Scientist: Our target is a replication initiator A N-terminal domain-containing protein from Eubacteriales. The site spans a helix and nearby loops.

Target sequence: MFTFFRLPKCLVNNVYFAELSADAKLLYAFFLDRVSLSIKNGWIDDKGRVFIYYSVKRVCKDLNCGTQKACKLLDELEKAGVLERKRQGPGKPNKLYLKKVF

Starting minibinder: NPSEKAAAQPLIAILMLLFFMASEMVQEGNKNAEKAIKDLIKLFSEKAKESDKKTRKEIKDLIKALKKLLKIAKKQ

A model of the two together, with the target as the first chain:
Amino acid sequence: MFTFFRLPKCLVNNVYFAELSADAKLLYAFFLDRVSLSIKNGWIDDKGRVFIYYSVKRVCKDLNCGTQKACKLLDELEKAGVLERKRQGPGKPNKLYLKKVF
Amino acid sequence: NPSEKAAAQPLIAILMLLFFMASEMVQEGNKNAEKAIKDLIKLFSEKAKESDKKTRKEIKDLIKALKKLLKIAKKQ
Repeated sequence: MFTFFRLPKCLVNNVYFAELSADAKLLYAFFLDRVSLSIKNGWIDDKGRVFIYYSVKRVCKDLNCGTQKACKLLDELEKAGVLERKRQGPGKPNKLYLKKVF
Repeated sequence: NPSEKAAAQPLIAILMLLFFMASEMVQEGNKNAEKAIKDLIKLFSEKAKESDKKTRKEIKDLIKALKKLLKIAKKQ
């Protein structure tokens, strides 16, 4: 478990995270916390990338926010280059890839 | 687990950092990825032996993930 990892100093000082809103940084920290579970489950794609599953509904619950804000935060993270969302087709959950973790 | 979030493990944090560096090497097609991953498996195994039961289980999960990463690197 990466409890130190929730909001490590490198997230604050990293150039890719400097322009993120505080809520976007918090959301990213929730994603980082989920990475330990992904490693335990073997969720590593054929290119060696660890991915997580994390729904917009879960973002709303964890940040106590509406869907519009959750989507805005996800878009913010993707625009900053620290998150990639991979669509898997109809009825399948998106895979989320965390970038610039270290 | 909220109750476990306050007990940070500096060793686990360092090992996770090393794991992600190896993952990045594989993603980039780095020719040294296979050797680096094999070296990390040895290092993580040594650290697991030195650790308490709970920490050892977490390190073993990382080793399993490293072995999966090694298989991917060998196919490149």

Colleague: Structures and outcomes here are computed estimates, with no experimental test behind them. Binder helices 1 and 3 face the site, which includes target Val35, Ile39 and the loop from Gly42 to Val50. Residues are the binder's unless I assign them to the target.

Scientist: How does the first round, K5Q+F20L+Q27E+K68T, fare?

Colleague: It is predicted to impair binding. Leu20 loses Phe20's contacts with target Val35, Val50 and Phe102, and Thr68 loses the hydrogen bond to the target's Gly42 backbone. The pose shifts, and Glu27's new salt bridge with target Arg49 apparently cannot compensate.

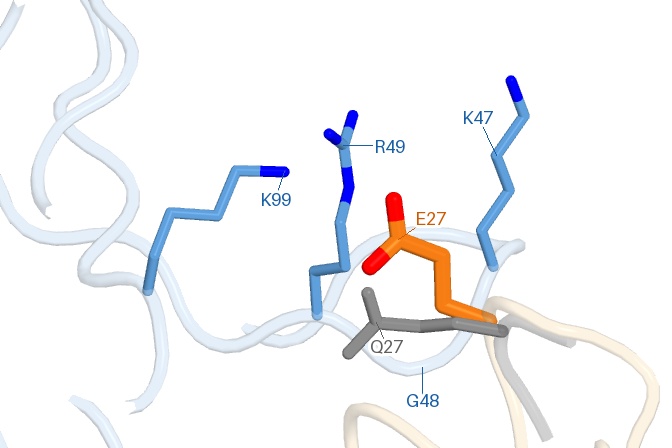
Q27E near target Lys47 and Arg49, with the old side chain gray, the new one orange and target residues blue. The close-ups each come from a single predicted structure, whose polar contacts are dashed; the discussion ignores those that don't recur across predictions.

Scientist: What about A7F+A8V+I72T?

Colleague: Predicted affinity decreases sharply, and no reliable pose emerges. Only Ile72 had steady contacts, along target Asp46, Lys47 and Gly48. Smaller, polar threonine may cover that loop poorly, though its effect isn't isolated.

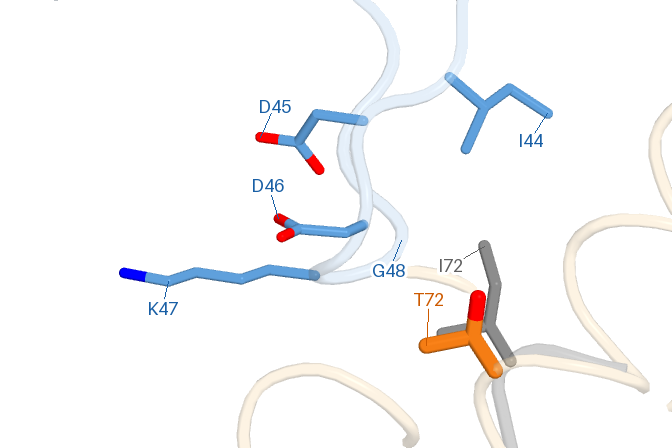
I72T beside target Asp46, Lys47 and Gly48.

Scientist: And E4Q+F19W+F20V+Q27I?

Colleague: This is a far poorer predicted binder, with uncertain placement. Phe19 and Phe20 together covered target Val35, Ile39, Val50 and Phe102. Enlarging one while shrinking the other may spoil that hydrophobic fit.

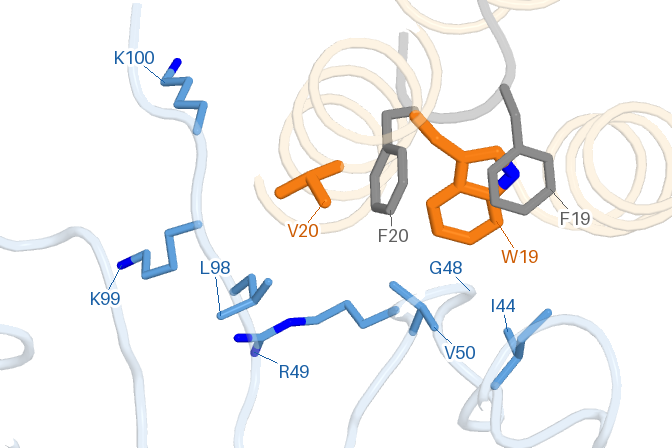
F20V and F19W near target Ile44 and Val50.

Scientist: What does L17N+E58D do?

Colleague: It is predicted to be harmful. Leu17 rested against target Phe102, whereas polar Asn17 only grazes target Lys100, and Phe20 loses target Phe102 too. Position 58 has no steady contact either way, so lost hydrophobic packing is the likelier cause.

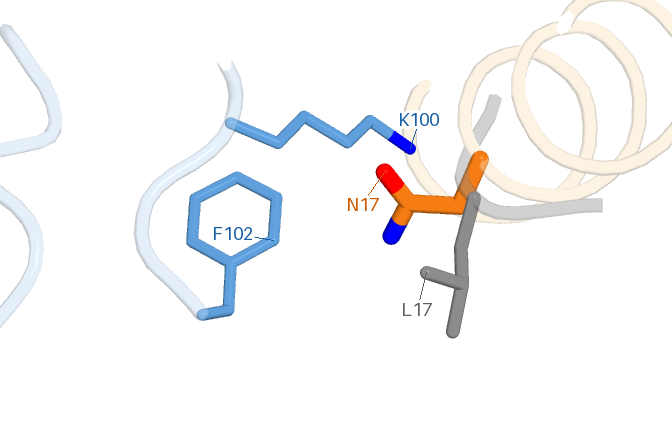
L17N with target Lys100 and Phe102.

Scientist: How about K5E+M16E+M21D+A65S?

Colleague: Predicted affinity increases, and this replaces the start as the current lead. Glu16 keeps methionine's contact with target Ile39, adding a salt bridge to target Arg6 and a hydrogen bond to target Ser36. Asp21 pairs with target Lys100, and Ser65 hydrogen-bonds to the target backbone at Ile39 and Gly42, which alanine's side chain cannot do. The pose shifts and Phe20 loses some contacts. The polar pairings plausibly outweigh that, but no single replacement can take the credit.

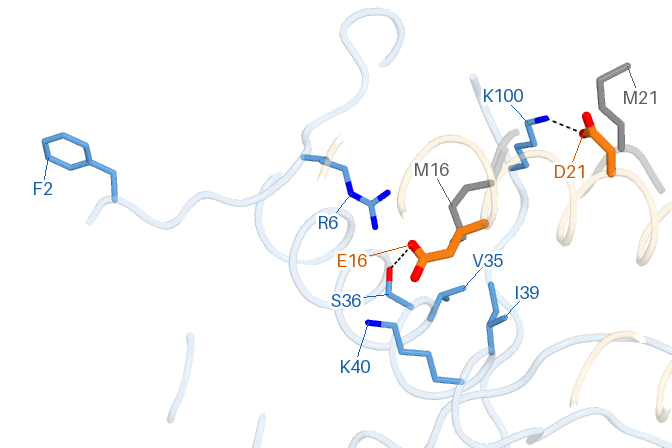
M16E and M21D with target Arg6, Ser36 and Lys100.

Scientist: From there, E16H+S65L?

Colleague: It is inferior by the score. His16 keeps the bond to target Ser36 but loses the bridge to target Arg6. Leu65 trades backbone hydrogen bonds for nonpolar contact, apparently a poor substitute.

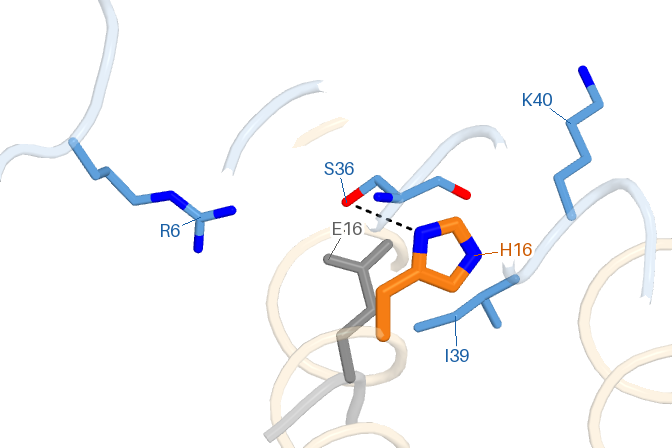
E16H near target Arg6 and Ser36.

Scientist: What happens with P10A+I12V+G29K?

Colleague: It is predicted to improve binding and becomes the current lead. Positions 10 and 29 make no steady contact, and Val12, like isoleucine, only brushes target Lys40. Glu16 gains a bridge to that lysine. Removing proline might steady helix 1, but the replaced residues' contacts don't explain the gain.

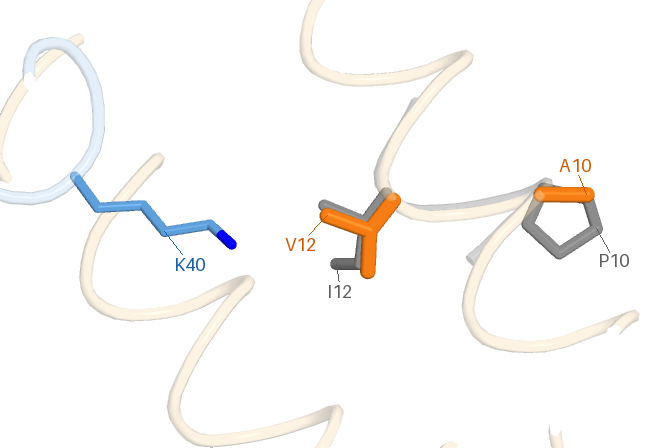
I12V and P10A with target Lys40.

Scientist: And Q9W+D61V+L69H?

Colleague: Predicted affinity decreases greatly, leaving no dependable pose. Gln9, Asp61 and Leu69 touched target Phe4, Lys40 and Gly48 respectively. Added bulk, lost charge or new polarity could each be responsible.

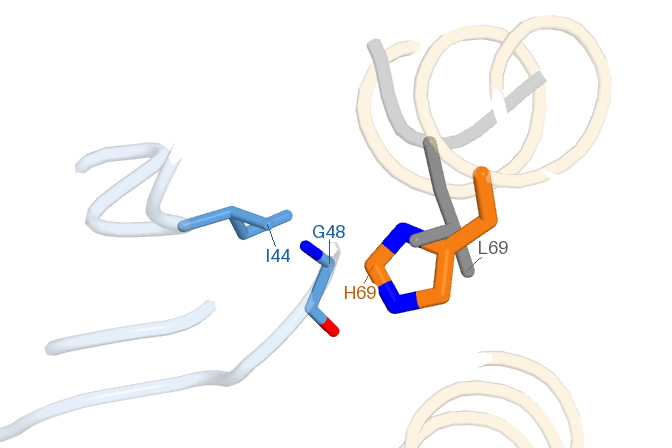
L69H beside target Ile44 and Gly48.

Scientist: What comes of E16T+E58Q?

Colleague: The pair is predicted to be very harmful. Short, neutral Thr16 still touches target Ser36 but loses the bridges to target Arg6 and Lys40. Gln58 offers that lysine a hydrogen bond in place of a salt bridge. This basic patch seems to want negative charge.

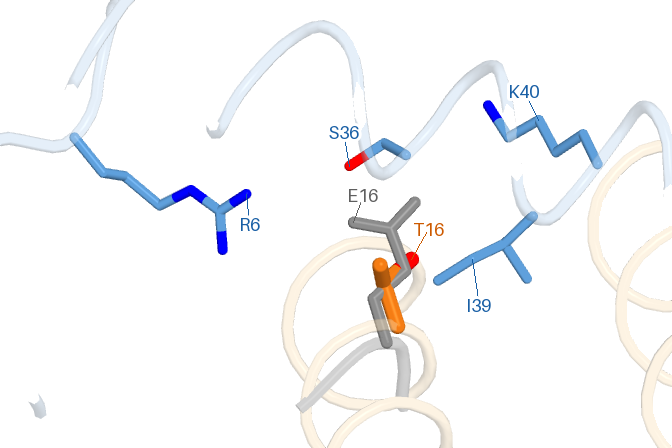
E16T among target Arg6, Ser36 and Lys40.

Scientist: How does A13G+L62Y+I72L compare?

Colleague: It is predicted to be harmless, but brings no gain, so the current lead stays. Tyr62 keeps target Ile39 and adds target Lys40, while position 72 moves from target Gly48 to Asp46. Glu16 loses its bridge to target Lys40, so gains and losses may cancel.

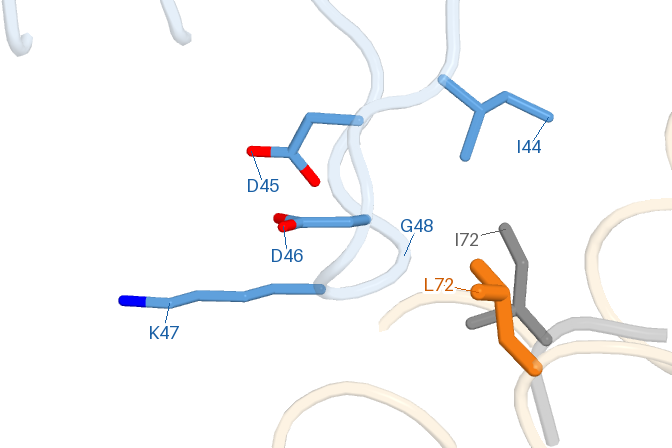
I72L along target Asp46, Lys47 and Gly48.

Scientist: What about E5R+E24G+L62I?

Colleague: It is far inferior by the score and cannot be placed confidently. The glutamates had only marginal contacts, while Leu62 lay against target Ile39. Glycine may loosen helix 1, or isoleucine's branching may fit badly.

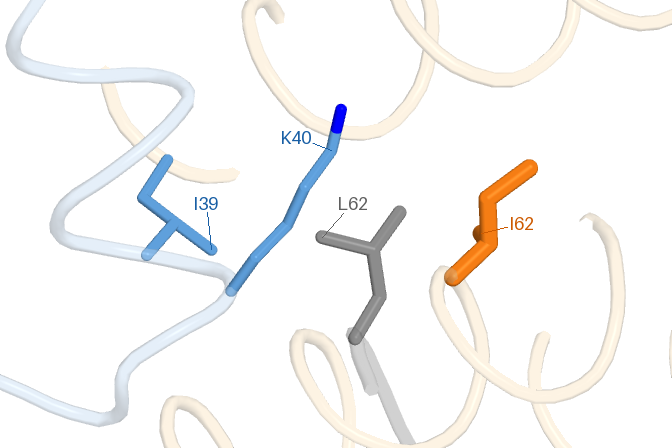
L62I near target Ile39 and Lys40, with the variant laid onto the earlier design's pose.

Scientist: And E58A+I72V?

Colleague: That gives a poorer predicted binder. Ala58 cannot form the salt bridge to target Lys40, and Glu16 loses its own bridge there. Val72 touches target Lys47 instead of Gly48. Losing both bridges probably matters.

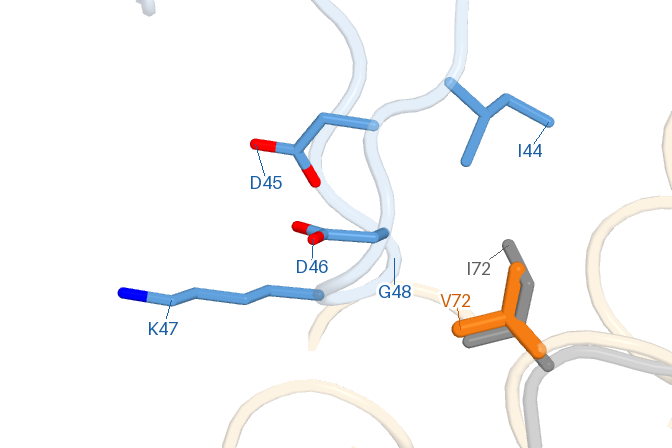
I72V beside target Lys47 and Gly48.

Scientist: How does E16L+D21E turn out?

Colleague: It is predicted to impair binding severely. Glu21 preserves the bridge to target Lys100. Leu16 still touches target Ser36 and Ile39 but forms no hydrogen bond or salt bridges, suggesting that packing alone is insufficient there.

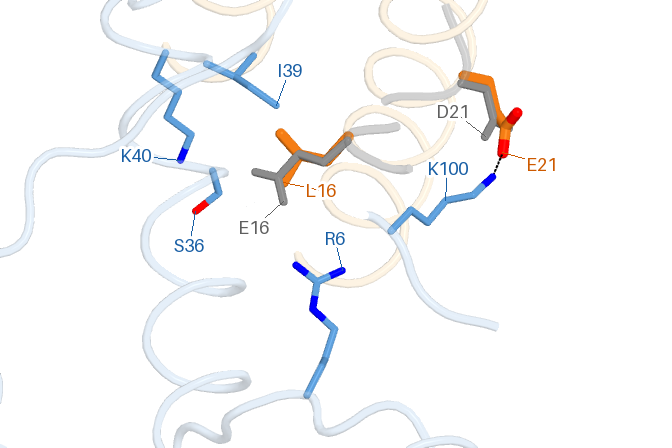
E16L and D21E with target Arg6, Lys40 and Lys100.

Scientist: What of S23F+E58D+D61K?

Colleague: Predicted affinity decreases steeply, with no trustworthy pose. Phenylalanine cannot reproduce Ser23's hydrogen bond to the target's Gly48 backbone. Near target Lys40, Asp58 shortens an acid's reach and Lys61 could introduce repulsion.

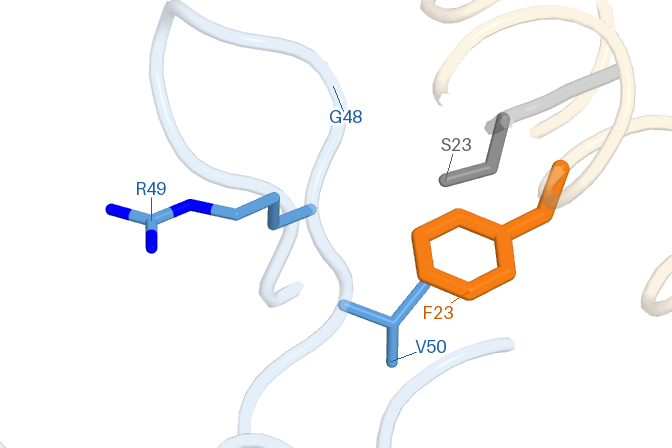
S23F beside target Gly48, Arg49 and Val50.

Scientist: And S23A+K68E?

Colleague: This is a much poorer predicted binder. Ser23 and Lys68 hydrogen-bonded to the target backbone at Gly48 and Gly42, and both bonds vanish. Backbone carbonyls need donors, which neither new side chain supplies, and that likely explains the drop.

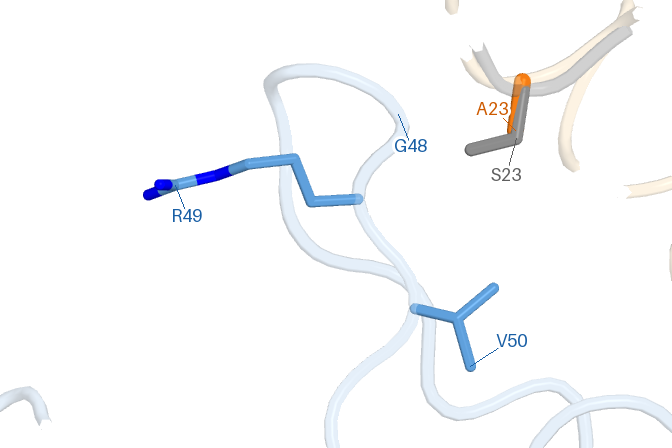
S23A near target Gly48.

Scientist: What does A13L+F20L do?

Colleague: It is predicted to be helpful and becomes the current lead. Leu13 reaches target Phe4, where alanine only grazed target Arg6. Leu20 keeps target Val35 and adds Ile39. Glu24 gains a bridge to target Lys100, though Glu16 loses target Arg6. Better hydrophobic fit is plausible. F20L also appeared in the losing first round, so its value may depend on the pose or accompanying replacements.

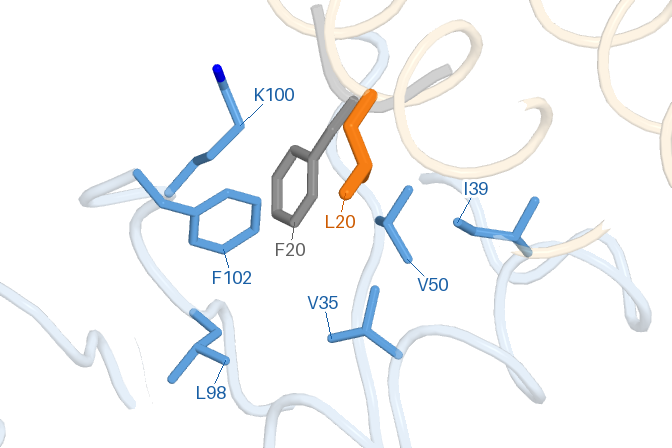
F20L among target Val35, Ile39 and Val50.

Scientist: From that design, E16V+L20V+S23M?

Colleague: It is greatly inferior by the score. Val16 loses glutamate's polar bonds, and shorter Val20 pulls away from target Val35 and Ile39. Met23 exchanges its backbone hydrogen bond for contact with target Arg49 and Val50, seemingly too little compensation.

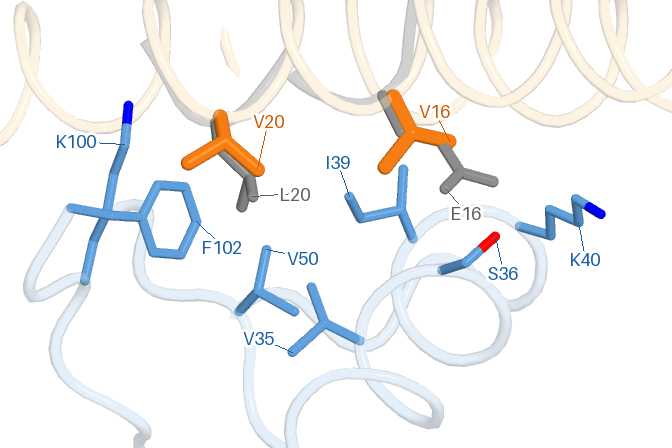
E16V and L20V near target Val35, Ser36 and Ile39.

Scientist: How about L13A+E16M+E58T+S65G?

Colleague: These replacements are predicted to be very harmful. Ala13 no longer reaches target Phe4, Met16 and Thr58 give up the bridges to target Lys40, and Gly65 loses serine's backbone bonds. Any of these losses could contribute.

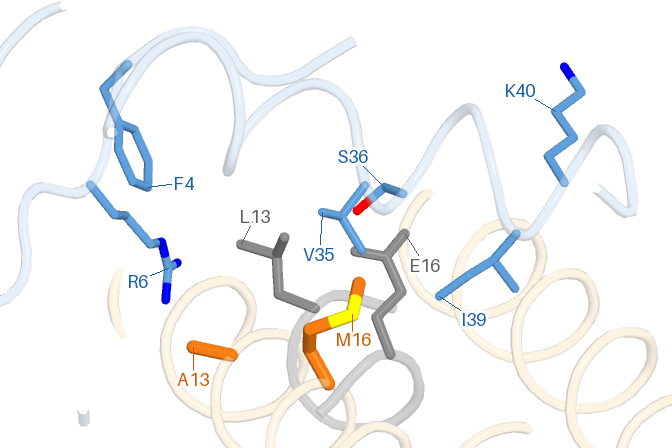
E16M and L13A with target Phe4, Ser36 and Lys40.

Scientist: And V12I+Q27K+D61N?

Colleague: Predicted affinity decreases. Lys27 keeps glutamine's contact with target Arg49 but brings a like charge, while neutral Asn61 has less contact with target Lys40 than aspartate had. Position 12 stays peripheral, so poorer charge matching seems likely.

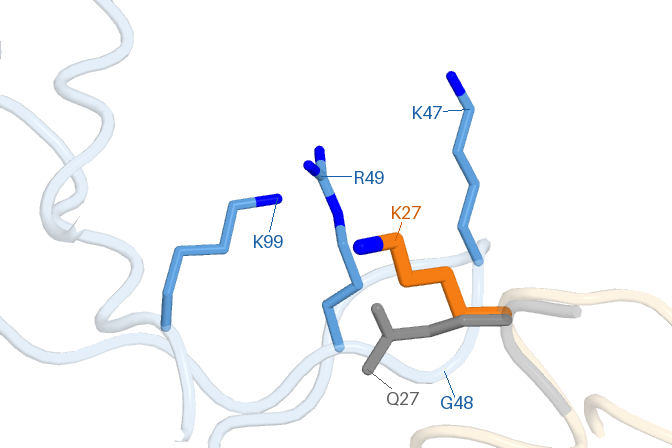
Q27K near target Lys47 and Arg49.

Scientist: Which design is best overall?

Colleague: The one carrying K5E+M16E+M21D+A65S, P10A+I12V+G29K and A13L+F20L. It is a far better predicted binder than the start, with a confidently modelled interface.

Final sequence: NPSEEAAAQALVLILELLFLDASEMVQEKNKNAEKAIKDLIKLFSEKAKESDKKTRKEIKDLIKSLKKLLKIAKKQ

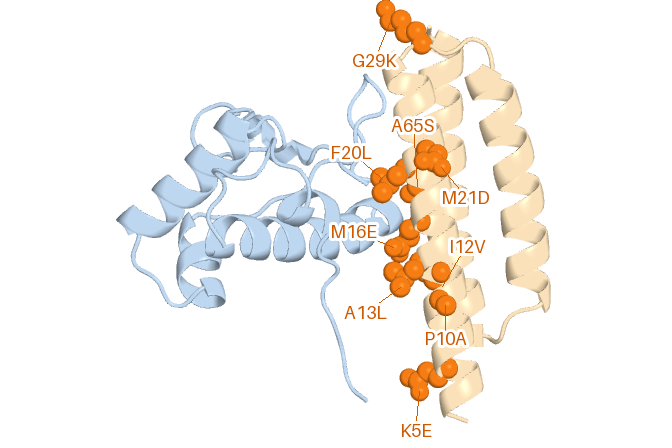
The final complex, with the target pale blue, the binder pale orange and side chains that differ from the start as orange spheres.

Scientist: So what does this target want from a binder?

Colleague: Since replacements came in groups, individual roles are inferred. The predictions favor acids facing the target's lysines: Glu16 and Glu58 at target Lys40, with Asp61 alongside, and Asp21 and Glu24 at target Lys100. They favor hydrogen-bond donors for the target backbone, namely Ser23, Ser65 and Lys68. They also favor well-sized hydrophobic side chains: Leu13 on target Phe4, Leu17 on target Phe102, and Phe19, Leu20 and Leu62 around target Ile39.

They argue against replacing Glu16, stripping out those donors, shrinking position 20 to valine, or putting positive charge beside target Lys40 or Arg49.